# An antibody Fv against cell division protein SepF

Target, SepF: MAMKDIMGKFKSGDEYVEIDMEEEKGDKRLLVEVERLDNYADSDRLQRKVREGSILLVKIKELKAKDMEELKRAVEKLRKTCLAINGDIAGMGEDWLIMTPPSAKVHREEQSN

Starting Fv, with heavy and light chains each numbered sequentially: VH: QVQLVQSGAEVKKPGASVKVSCKASGYDFTLNAYHWVRQAPGQGLEWIGKILPFNLEKHFNQKFEDRATLTVDRSTSTVYMELSSLRSEDTAVYYCAKGDFIGMDYWGQGTTVTVSS VL: DIQMTQSPSSLSASVGDRVTITCRTSGNVGNLLAWYQQKPGKAPKLLIYNVKYLMDAVPSRFSGSGSGTDYTLTISSLQPEDFATYYCQHRDSDSVTFGGGTKVEIK

Modelled complex:
């Protein structure tokens, strides 16, 4: 369910999803944000958002094709941030990262045999 | 660390189907992509398709789209490839491989499928 | 779809020789080009990803280069264990294409 909503699995990119604006005081629902890592400098924005408590789905496809060394540097910086705040980070498929604040964790299957 | 173990060799007649399994032992089964690649005797590598277990997204080589089915069983960390309406030219070794943003870094040992009358 | 043409299809060389294998693509693959090694009776092994980055434990005599539509795998000093078939590969989000392969035989 969450992956489908987040991956933009909703119909084409031309369709708009109405965002329910929960602006009541005391609403503490986690935000899940679809983001991009297109260059190293984007990592600063991603760090800030995960520190602010958002779960991030980060598209890395374009940077992977453009500059693998820059991608590796950016991912290492993001990994250090997630560790420092006791959050989580993982690759997802071949073109995405998931980053989580401390309030969420990426589920992983138990090791078999 | 990551290991992909495939089911054993199969002998089939033309027109039958074959289902090959690929069991992953690894911590990130749901997070990886899984590819199927075949190799006919004396021939090169031919990509069949891939499946992403986390959302069941699938992509196929158009050549196989009508005959290949990819499924997963998350509880056993196993990917399956089924090829129907077999012909003699489907005789090949069938490999599964794990993919991430770097490439297809781990491969199964291969499963020989022989199609003969 | 991207088509991949490897040359030569086979070659024979002596231990110590410099070996060069080329892969020509029908369109720009945007650095999403990899090289695999396959020894007889074994599964392929990823050697090089994104044109030039060596996988761990791959000897430094292997190198990759190229851009656009022309890519090269080089073995600077061929060793007996390098007898194998080599494949270039392009992959994107929805497809994977392998080259036809280059069989390297050691005299």
């Amino acid at each position: 369910m969450a992956m489908k909503d987040i991956m933009g699995k909703f119909k084409s990119g031309d369709e708009y999803v109405e965002i329910d604006m929960e602006e009541e005081k005391g609403d503490k629902r986690l935000l899940v944000e679809v983001e991009r890592l297109d260059n190293y400098a984007d990592s600063d924005r991603l760090q800030r958002k995960v520190r602010e408590g958002s779960i991030l789905l980060v598209k890395i496809k374009e940077l992977k094709a453009k500059d693998m060394e820059e991608l590796k540097r950016a991912v290492e910086k993001l990994r250090k941030t997630c560790l420092a705040i006791n959050g989580d980070i993982a690759g997802m498929g071949e073109d995405w990262l998931i980053m989580t604040p401390p309030s969420a964790k990426v589920h992983r299957e138990e090791q078999s045999n | 660390q990551v290991q992909l173990v495939q089911s054993g060799a199969e002998v089939k007649k033309p027109g039958a189907s074959v289902k090959v399994s690929c069991k992953a032992s690894g911590y990130d089964f749901t997070l990886n992509a899984y590819h199927w690649v075949r190799q006919a005797p004396g021939q090169g590598l031919e990509w069949i398709g891939k499946i992403l277990p986390f959302n069941l997204e699938k992509h196929f080589n158009q050549k196989f789209e009508d005959r290949a089915t990819l499924t997963v069983d998350r509880s056993t960390s196993t990917v399956y490839m089924e090829l129907s309406s077999l012909r003699s030219e489907d005789t090949a070794v069938y490999y599964c491989a794990k993919g991430d943003f770097i490439g297809m870094d781990y491969w199964g040992q291969g499963t020989t499928v022989t199609v003969s009358s | 779809d991207i088509q991949m043409t490897q040359s030569p299809s086979s070659l024979s060389a002596s231990v110590g020789d410099r070996v060069t294998i080329t892969c020509r693509t029908s369109g720009n693959v945007g650095n999403l080009l990899a090289w695999y090694q396959q020894k007889p009776g074994k599964a392929p092994k990823l050697l090089i990803y994104n044109v030039k980055y060596l996988m761990d434990a791959v000897p430094s005599r292997f190198s990759g280069s190229g851009s656009g539509t022309d890519y090269t795998l080089t073995i600077s000093s061929l060793q007996p264990e390098d007898f194998a078939t080599y494949y270039c590969q392009h992959r994107d989000s929805d497809s994977v294409t392998f080259g036809g392969g280059t069989k390297v035989e050691i005299k």

Every structure here was computed, and every outcome was inferred from those models rather than measured.

## The heavy loops and their light-chain neighbours

The first mutant was heavy F54K + light R91N. Heavy Phe54 had packed on target Met3 and Met92, while light Arg91 had formed a salt bridge with target Glu94 despite lying near target Lys64. On this prediction, the pair would make binding much weaker. No reliable pose emerged. Putting a charge against methionines and removing a salt bridge were both plausible costs, and the starting design remained the reference.

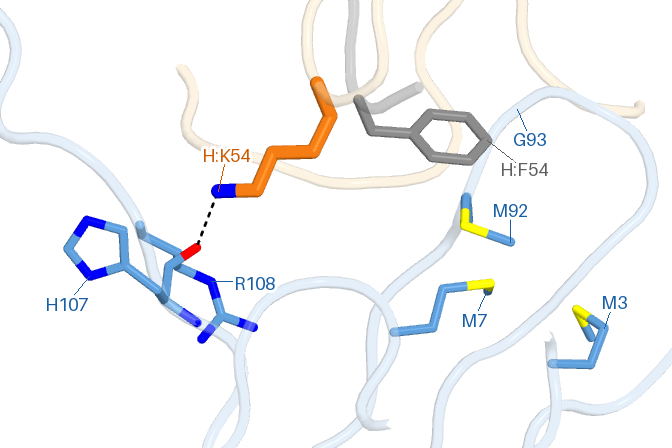
Heavy F54K near target Met3 and Met92, with the old side chain gray, the new one orange and target residues blue. Dashes in these pictures mark polar contacts in a single prediction; the text counts only contacts that most of the models share.

In heavy D28F + light N31E, heavy Asp28 had made a salt bridge with target Arg108, and light Asn31 had hydrogen-bonded to the backbone of target Ala65. The change seemed to help predicted binding. Heavy Phe28 lay against target Ala90, Val106 and Arg108. Light Glu31 rested on target Lys66 and bonded to the Met68 backbone, though close to the like-charged Asp67. Heavy Tyr27 and Leu31 also gained packing on target Arg108 and Met92, respectively. Broader nonpolar contact may have outweighed the lost salt bridge, but neither replacement could be credited alone. This mutant became the reference.

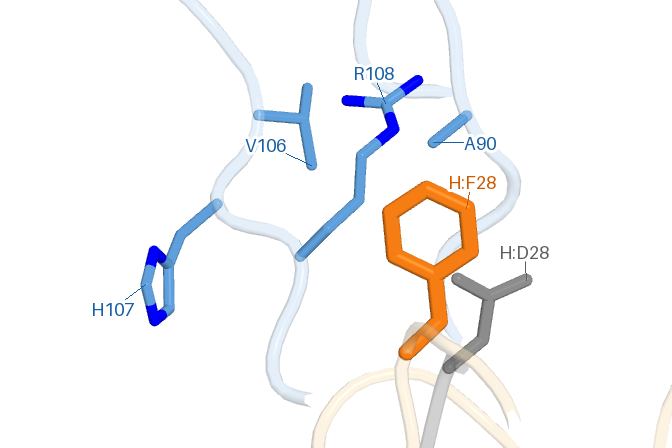
Heavy D28F with target Ala90, Val106 and Arg108.

## Light-chain contacts along the target helices

The next mutant carried light Y49F + S93F. Light Tyr49 had packed on target Met68 and hydrogen-bonded to Lys72; light Ser93 had bonded to target Lys61 and Asp95. The predicted outcome was a steep decline in binding, with no dependable placement of the Fv. Both replacements removed a bonding hydroxyl, and one put a large ring beside two charged residues, so either could have been responsible.

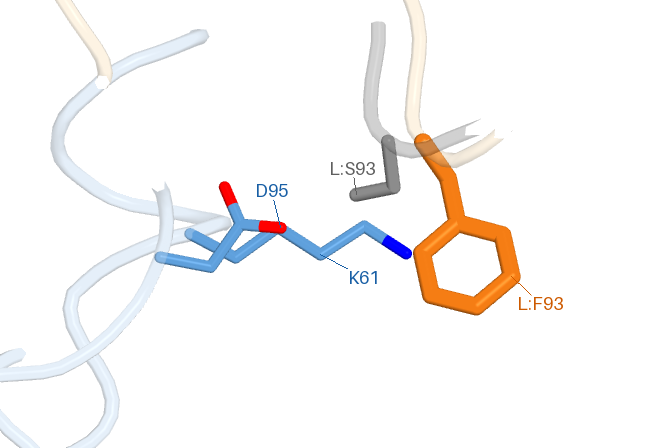
Light S93F, overlaid on the earlier pose, with target Lys61 and Asp95.

Light N50L replaced an asparagine that had hydrogen-bonded to the backbone of target Lys64 and leaned on Met68. Predicted binding was far worse than that of the reference, and the pose was uncertain. Leucine is similar in size and might suit a methionine neighbour, but its side chain cannot hydrogen-bond. The backbone bond therefore probably mattered more than added hydrophobicity.

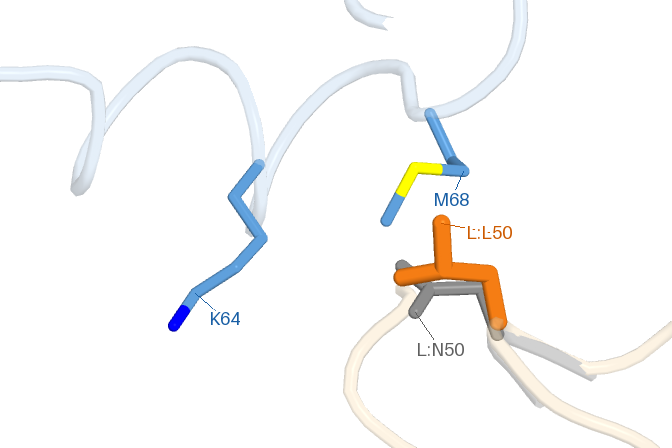
Light N50L, overlaid on the earlier pose, with target Lys64 and Met68.

## Around the target's Gly93 and Glu94

Heavy A33K put a lysine where alanine had packed on target Glu94. Against SepF, this mutant was predicted to perform far worse than the reference. It had no well-defined pose. Opposite charges looked complementary, but Glu94 already had heavy His35, heavy Lys50 and light Arg91 as partners. Another long, positive side chain probably crowded that site.

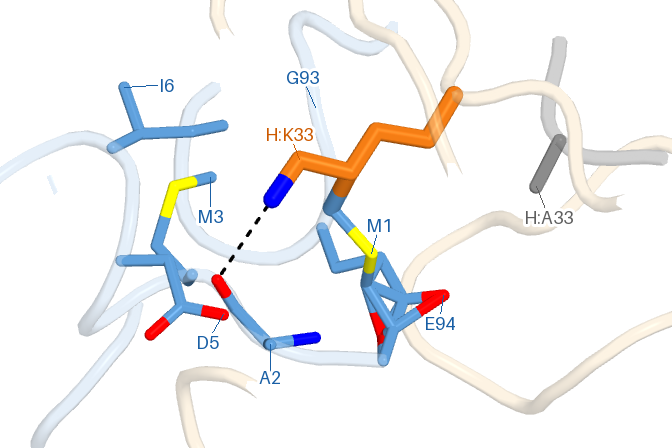
Heavy A33K near target Gly93 and Glu94.

In heavy H35F + F101S, heavy His35 had hydrogen-bonded to target Glu94, and heavy Phe101 had covered target Ile60, Met68 and Leu71. On this prediction, the two replacements would weaken binding greatly. The complex could not be modelled with confidence. The mutant had exchanged a polar partner of glutamate for a nonpolar ring, and a hydrophobic contact for a small polar residue, both likely mismatches.

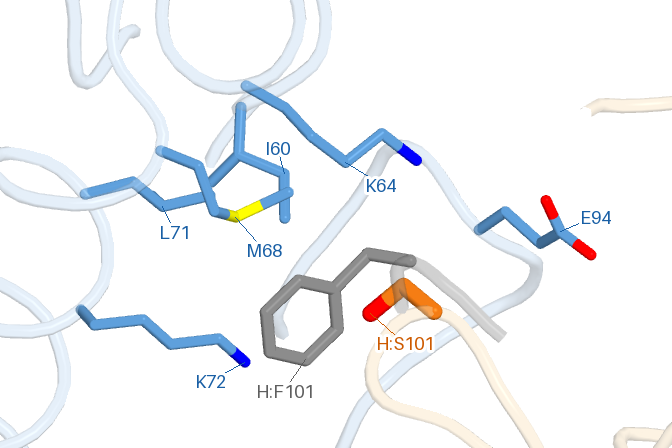
Heavy F101S near target Ile60, Met68 and Leu71.

Heavy L52Y enlarged a residue that had rested on target Gly93. The change seemed to hurt predicted binding badly. Yet the tyrosine still packed on Gly93, heavy Phe101 gained contact with target Lys64, and light Glu31 and Tyr53 gained bonds to the target backbone at Ala65 and Glu69. These contacts did not explain the decline.

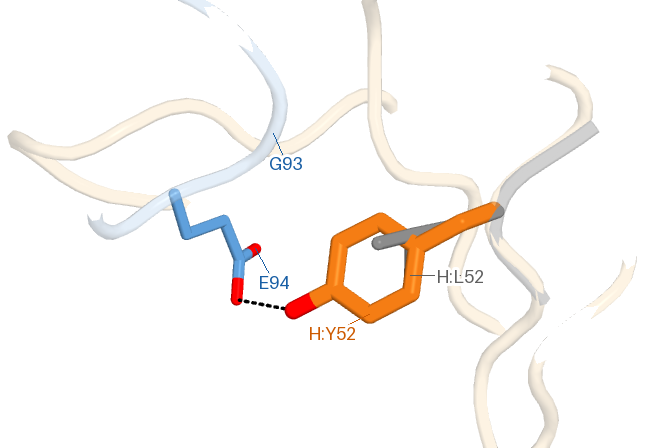
Heavy L52Y with target Gly93 and Glu94, the old binder overlaid on the new pose.

Heavy L31F + light R91H came next. Heavy Leu31 had packed on target Met92 and Ile98 and shared a backbone-to-backbone hydrogen bond with Gly93; light Arg91 had paired with target Glu94. The computed outcome was a large drop in binding. Heavy Phe31 kept the backbone bond and the Met92 contact, trading Ile98 for Val106. Light His91 only grazed target Lys64. The shorter, mostly neutral histidine had lost the Glu94 salt bridge, a likely cost, although the phenylalanine could have contributed.

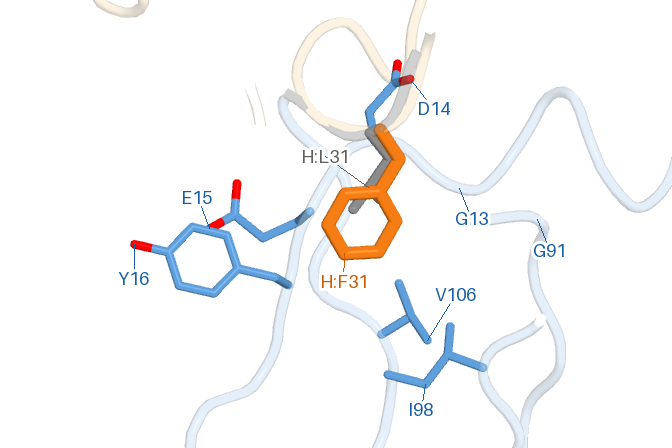
Heavy L31F with target Ile98 and Val106, the old binder overlaid on the new pose.

In heavy F29Y + A33L, heavy Phe29 had only brushed target Glu109, and heavy Ala33 had sat against target Glu94. Modelled binding fell far below that of the reference, and no trustworthy pose was found. Leucine, like lysine earlier, may have been too large for position 33, though an effect of the added hydroxyl at position 29 could not be excluded.

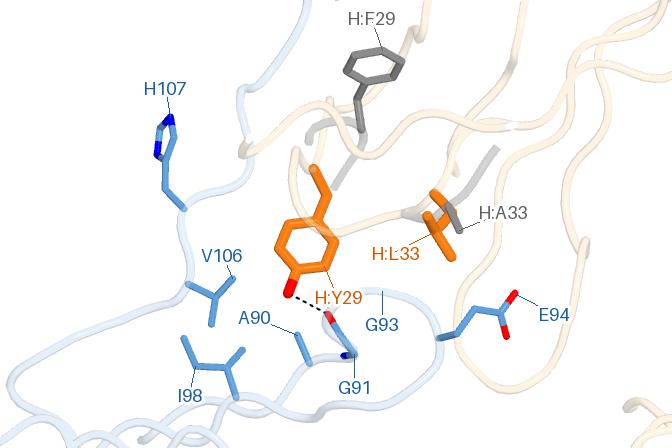
Heavy F29Y + A33L near target Gly93, Glu94 and Val106.

Heavy G99S + light S93T altered a glycine that had scarcely reached target Gly93 and Glu94, and the serine bonded to target Lys61 and Asp95. This mutant was predicted to perform better than the reference. Heavy Ser99 added a hydrogen bond to Glu94, and light Thr93 kept both of serine's bonds. Light Asp92 gained a salt bridge with target Lys61 and light Glu31 a backbone bond with target Ala65, while heavy Phe28 lost target Val106. Small hydroxyl side chains apparently suited these polar sites, though their separate contributions were unknown. Both were carried into the new reference.

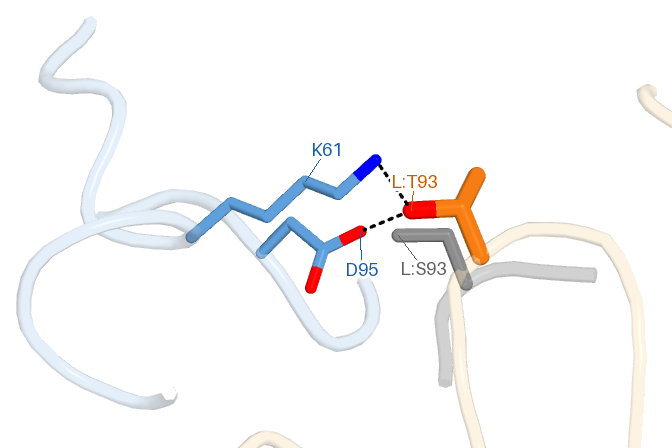
Light S93T with target Lys61 and Asp95.

## Heavy CDR3 and the surrounding contacts

In heavy F101M + light Y53R, heavy Phe101 had packed on target Ile60 and Met68. Light Tyr53 had lain on target Met68 and Glu69, bonding to the latter's backbone. On this prediction, the pair would leave binding much weaker. Heavy Met101 retained only Ile60. Light Arg53 packed on target Met68 and Lys72 and formed a salt bridge with Glu69, but lost the backbone bond and brought its charge close to Lys72. Thinner packing and repulsion may have outweighed the new ion pair.

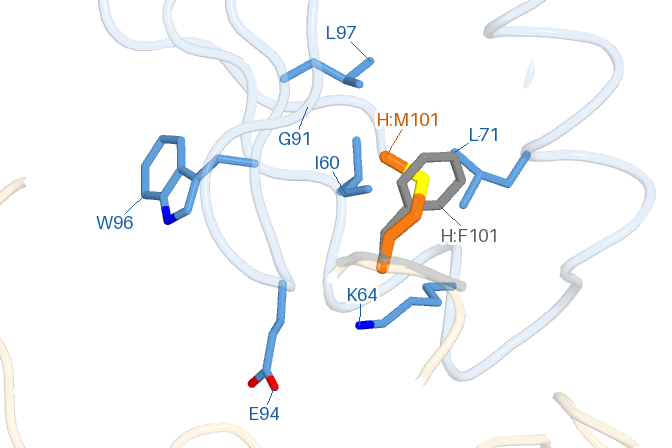
Heavy F101M near target Ile60, Leu71 and Leu97.

Heavy G26D + K50M changed a glycine in marginal contact with target Gln111 and a lysine paired with target Glu94. The change seemed to hurt predicted binding. Heavy Asp26 bonded to Gln111 through its backbone, but heavy Met50 had no stable target contact. Heavy residues 28 to 30 lost their backbone bonds to target Glu109, while heavy Tyr27 gained one and packed on Gln111, and heavy Phe28 regained target Val106. Either the missing salt bridge or this rearrangement could have accounted for the decline.

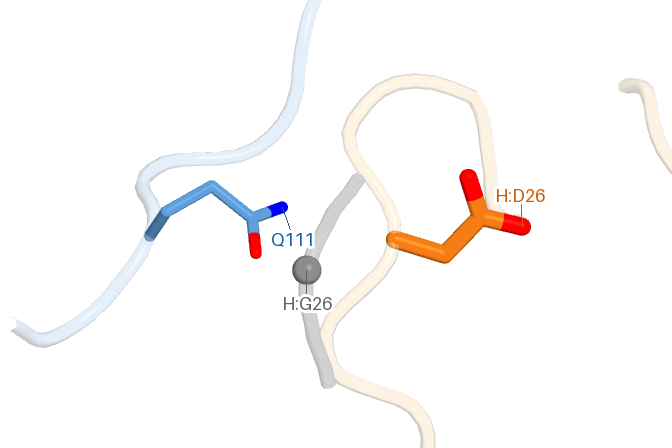
Heavy G26D with target Gln111.

Heavy F101K + light N50Y replaced the ring lying on target Ile60 and Met68 and the amide bonded to the target Lys64 backbone. The predicted result was a severe decline in binding, without a credible pose. Lysine probably fitted poorly on a hydrophobic patch bordered by Lys64, and tyrosine was unlikely to reproduce asparagine's short-reach bond.

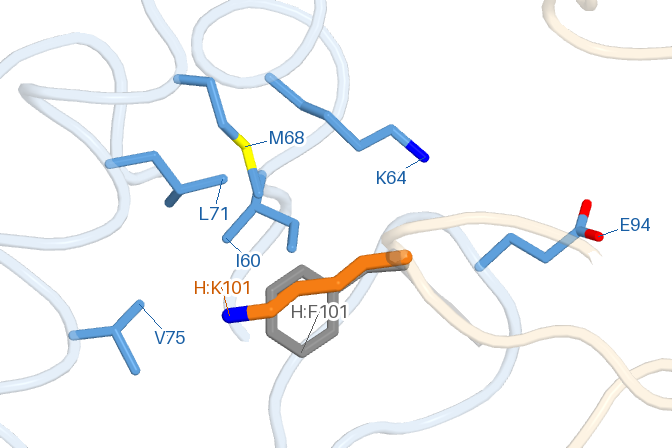
Heavy F101K, overlaid on the earlier pose, with target Ile60, Lys64 and Met68.

In light Y49L + N50S, both original residues had packed on target Met68, with light Tyr49 bonded to target Lys72 and light Asn50 to the target Lys64 backbone. Expected binding was much poorer than that of the reference. The replacements still touched Met68, but both hydrogen bonds disappeared, as did the packing of light Leu32 on Lys64. Light Tyr53 took over a bond to Lys72, and heavy Phe28 and Phe101 gained target Val106 and Leu97, evidently without compensating. Together with N50L, this suggested that touching Met68 was not enough.

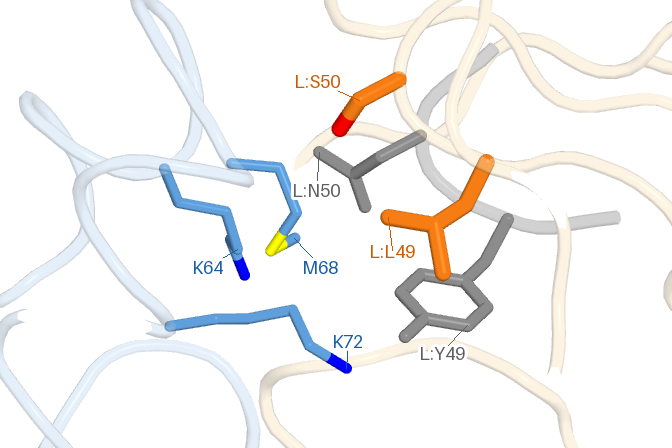
Light Y49L + N50S with target Lys64, Met68 and Lys72.

Heavy F101I alone replaced the phenylalanine on target Ile60 and Met68. The mutant was predicted to outperform the reference. Heavy Ile101 kept Ile60, gave up Met68, and packed on target Glu94 and Leu97. Heavy Ser99 gained packing on Glu94, and light Tyr49 and Tyr53 on target Lys72. A compact, branched hydrophobe probably fitted here better than the ring. Serine, lysine and flexible methionine lacked that character, although each had been tried only alongside another replacement. This mutant became the reference.

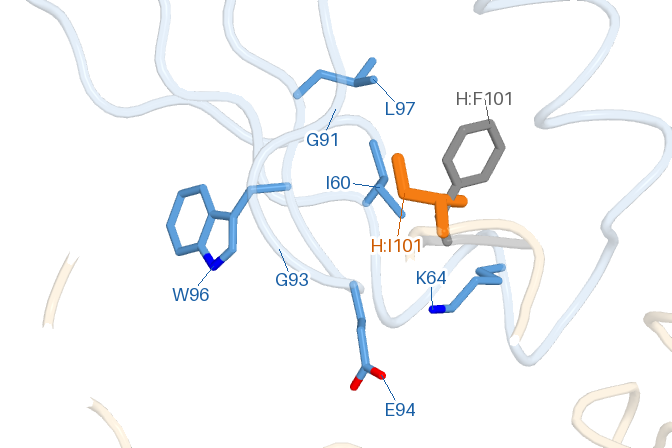
Heavy F101I with target Ile60, Glu94 and Leu97.

Heavy A33Y + light T93D changed the alanine against target Glu94 and the threonine bonded to target Lys61 and Asp95. On this prediction, binding would be far weaker. No convincing pose was obtained. Tyrosine probably overfilled position 33, and aspartate, though complementary to Lys61, may have been repelled by Asp95.

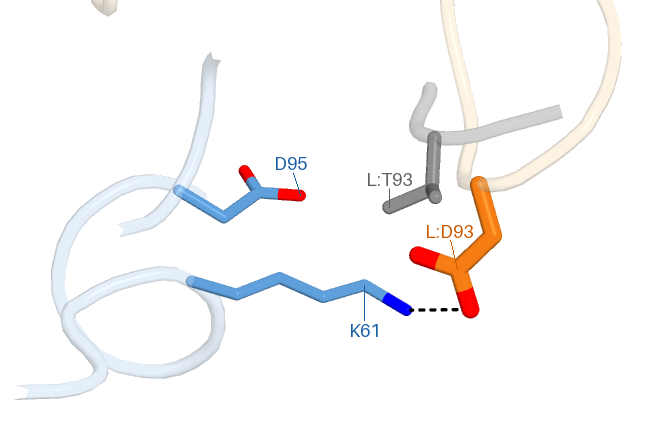
Light T93D with target Lys61 and Asp95.

## What SepF favored in the models

The best design carried heavy D28F + G99S + F101I and light N31E + S93T. Its interface was modelled with confidence, and its predicted binding was far better than that of the starting Fv.

Its sequence: VH: QVQLVQSGAEVKKPGASVKVSCKASGYFFTLNAYHWVRQAPGQGLEWIGKILPFNLEKHFNQKFEDRATLTVDRSTSTVYMELSSLRSEDTAVYYCAKSDIIGMDYWGQGTTVTVSS VL: DIQMTQSPSSLSASVGDRVTITCRTSGNVGELLAWYQQKPGKAPKLLIYNVKYLMDAVPSRFSGSGSGTDYTLTISSLQPEDFATYYCQHRDTDSVTFGGGTKVEIK

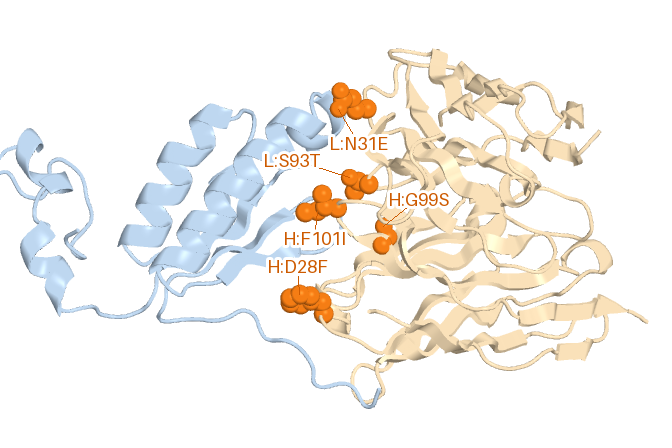
The whole complex, with the target pale blue, the binder pale orange and side chains that differ from the start as orange spheres.

The predictions favored surrounding target Glu94 with positive or hydrogen-bonding partners: heavy His35, Lys50 and Ser99, and light Arg91, with a small alanine at heavy 33. They favored a branched hydrophobe at heavy 101 against target Ile60 and Leu97, and nonpolar packing from heavy Phe28 on target Ala90 and Arg108 and from heavy Phe54 on target Met92. Heavy CDR1 also held target Gly93 and Glu109 through backbone bonds.

Along the target's helical stretch from Lys64 to Lys72, the models preferred side chains that both packed and hydrogen-bonded: light Glu31, Tyr49, Asn50 and Tyr53. A small hydroxyl at light 93 served both target Lys61 and Asp95.

The predictions argued most directly against lysine at heavy 33, tyrosine at heavy 52 and leucine at light 50. Paired replacements further suggested avoiding any added bulk at heavy 33, polar residues at heavy 101, loss of Glu94's partners, and new charges at light 53 or 93, where the target presented both signs close together.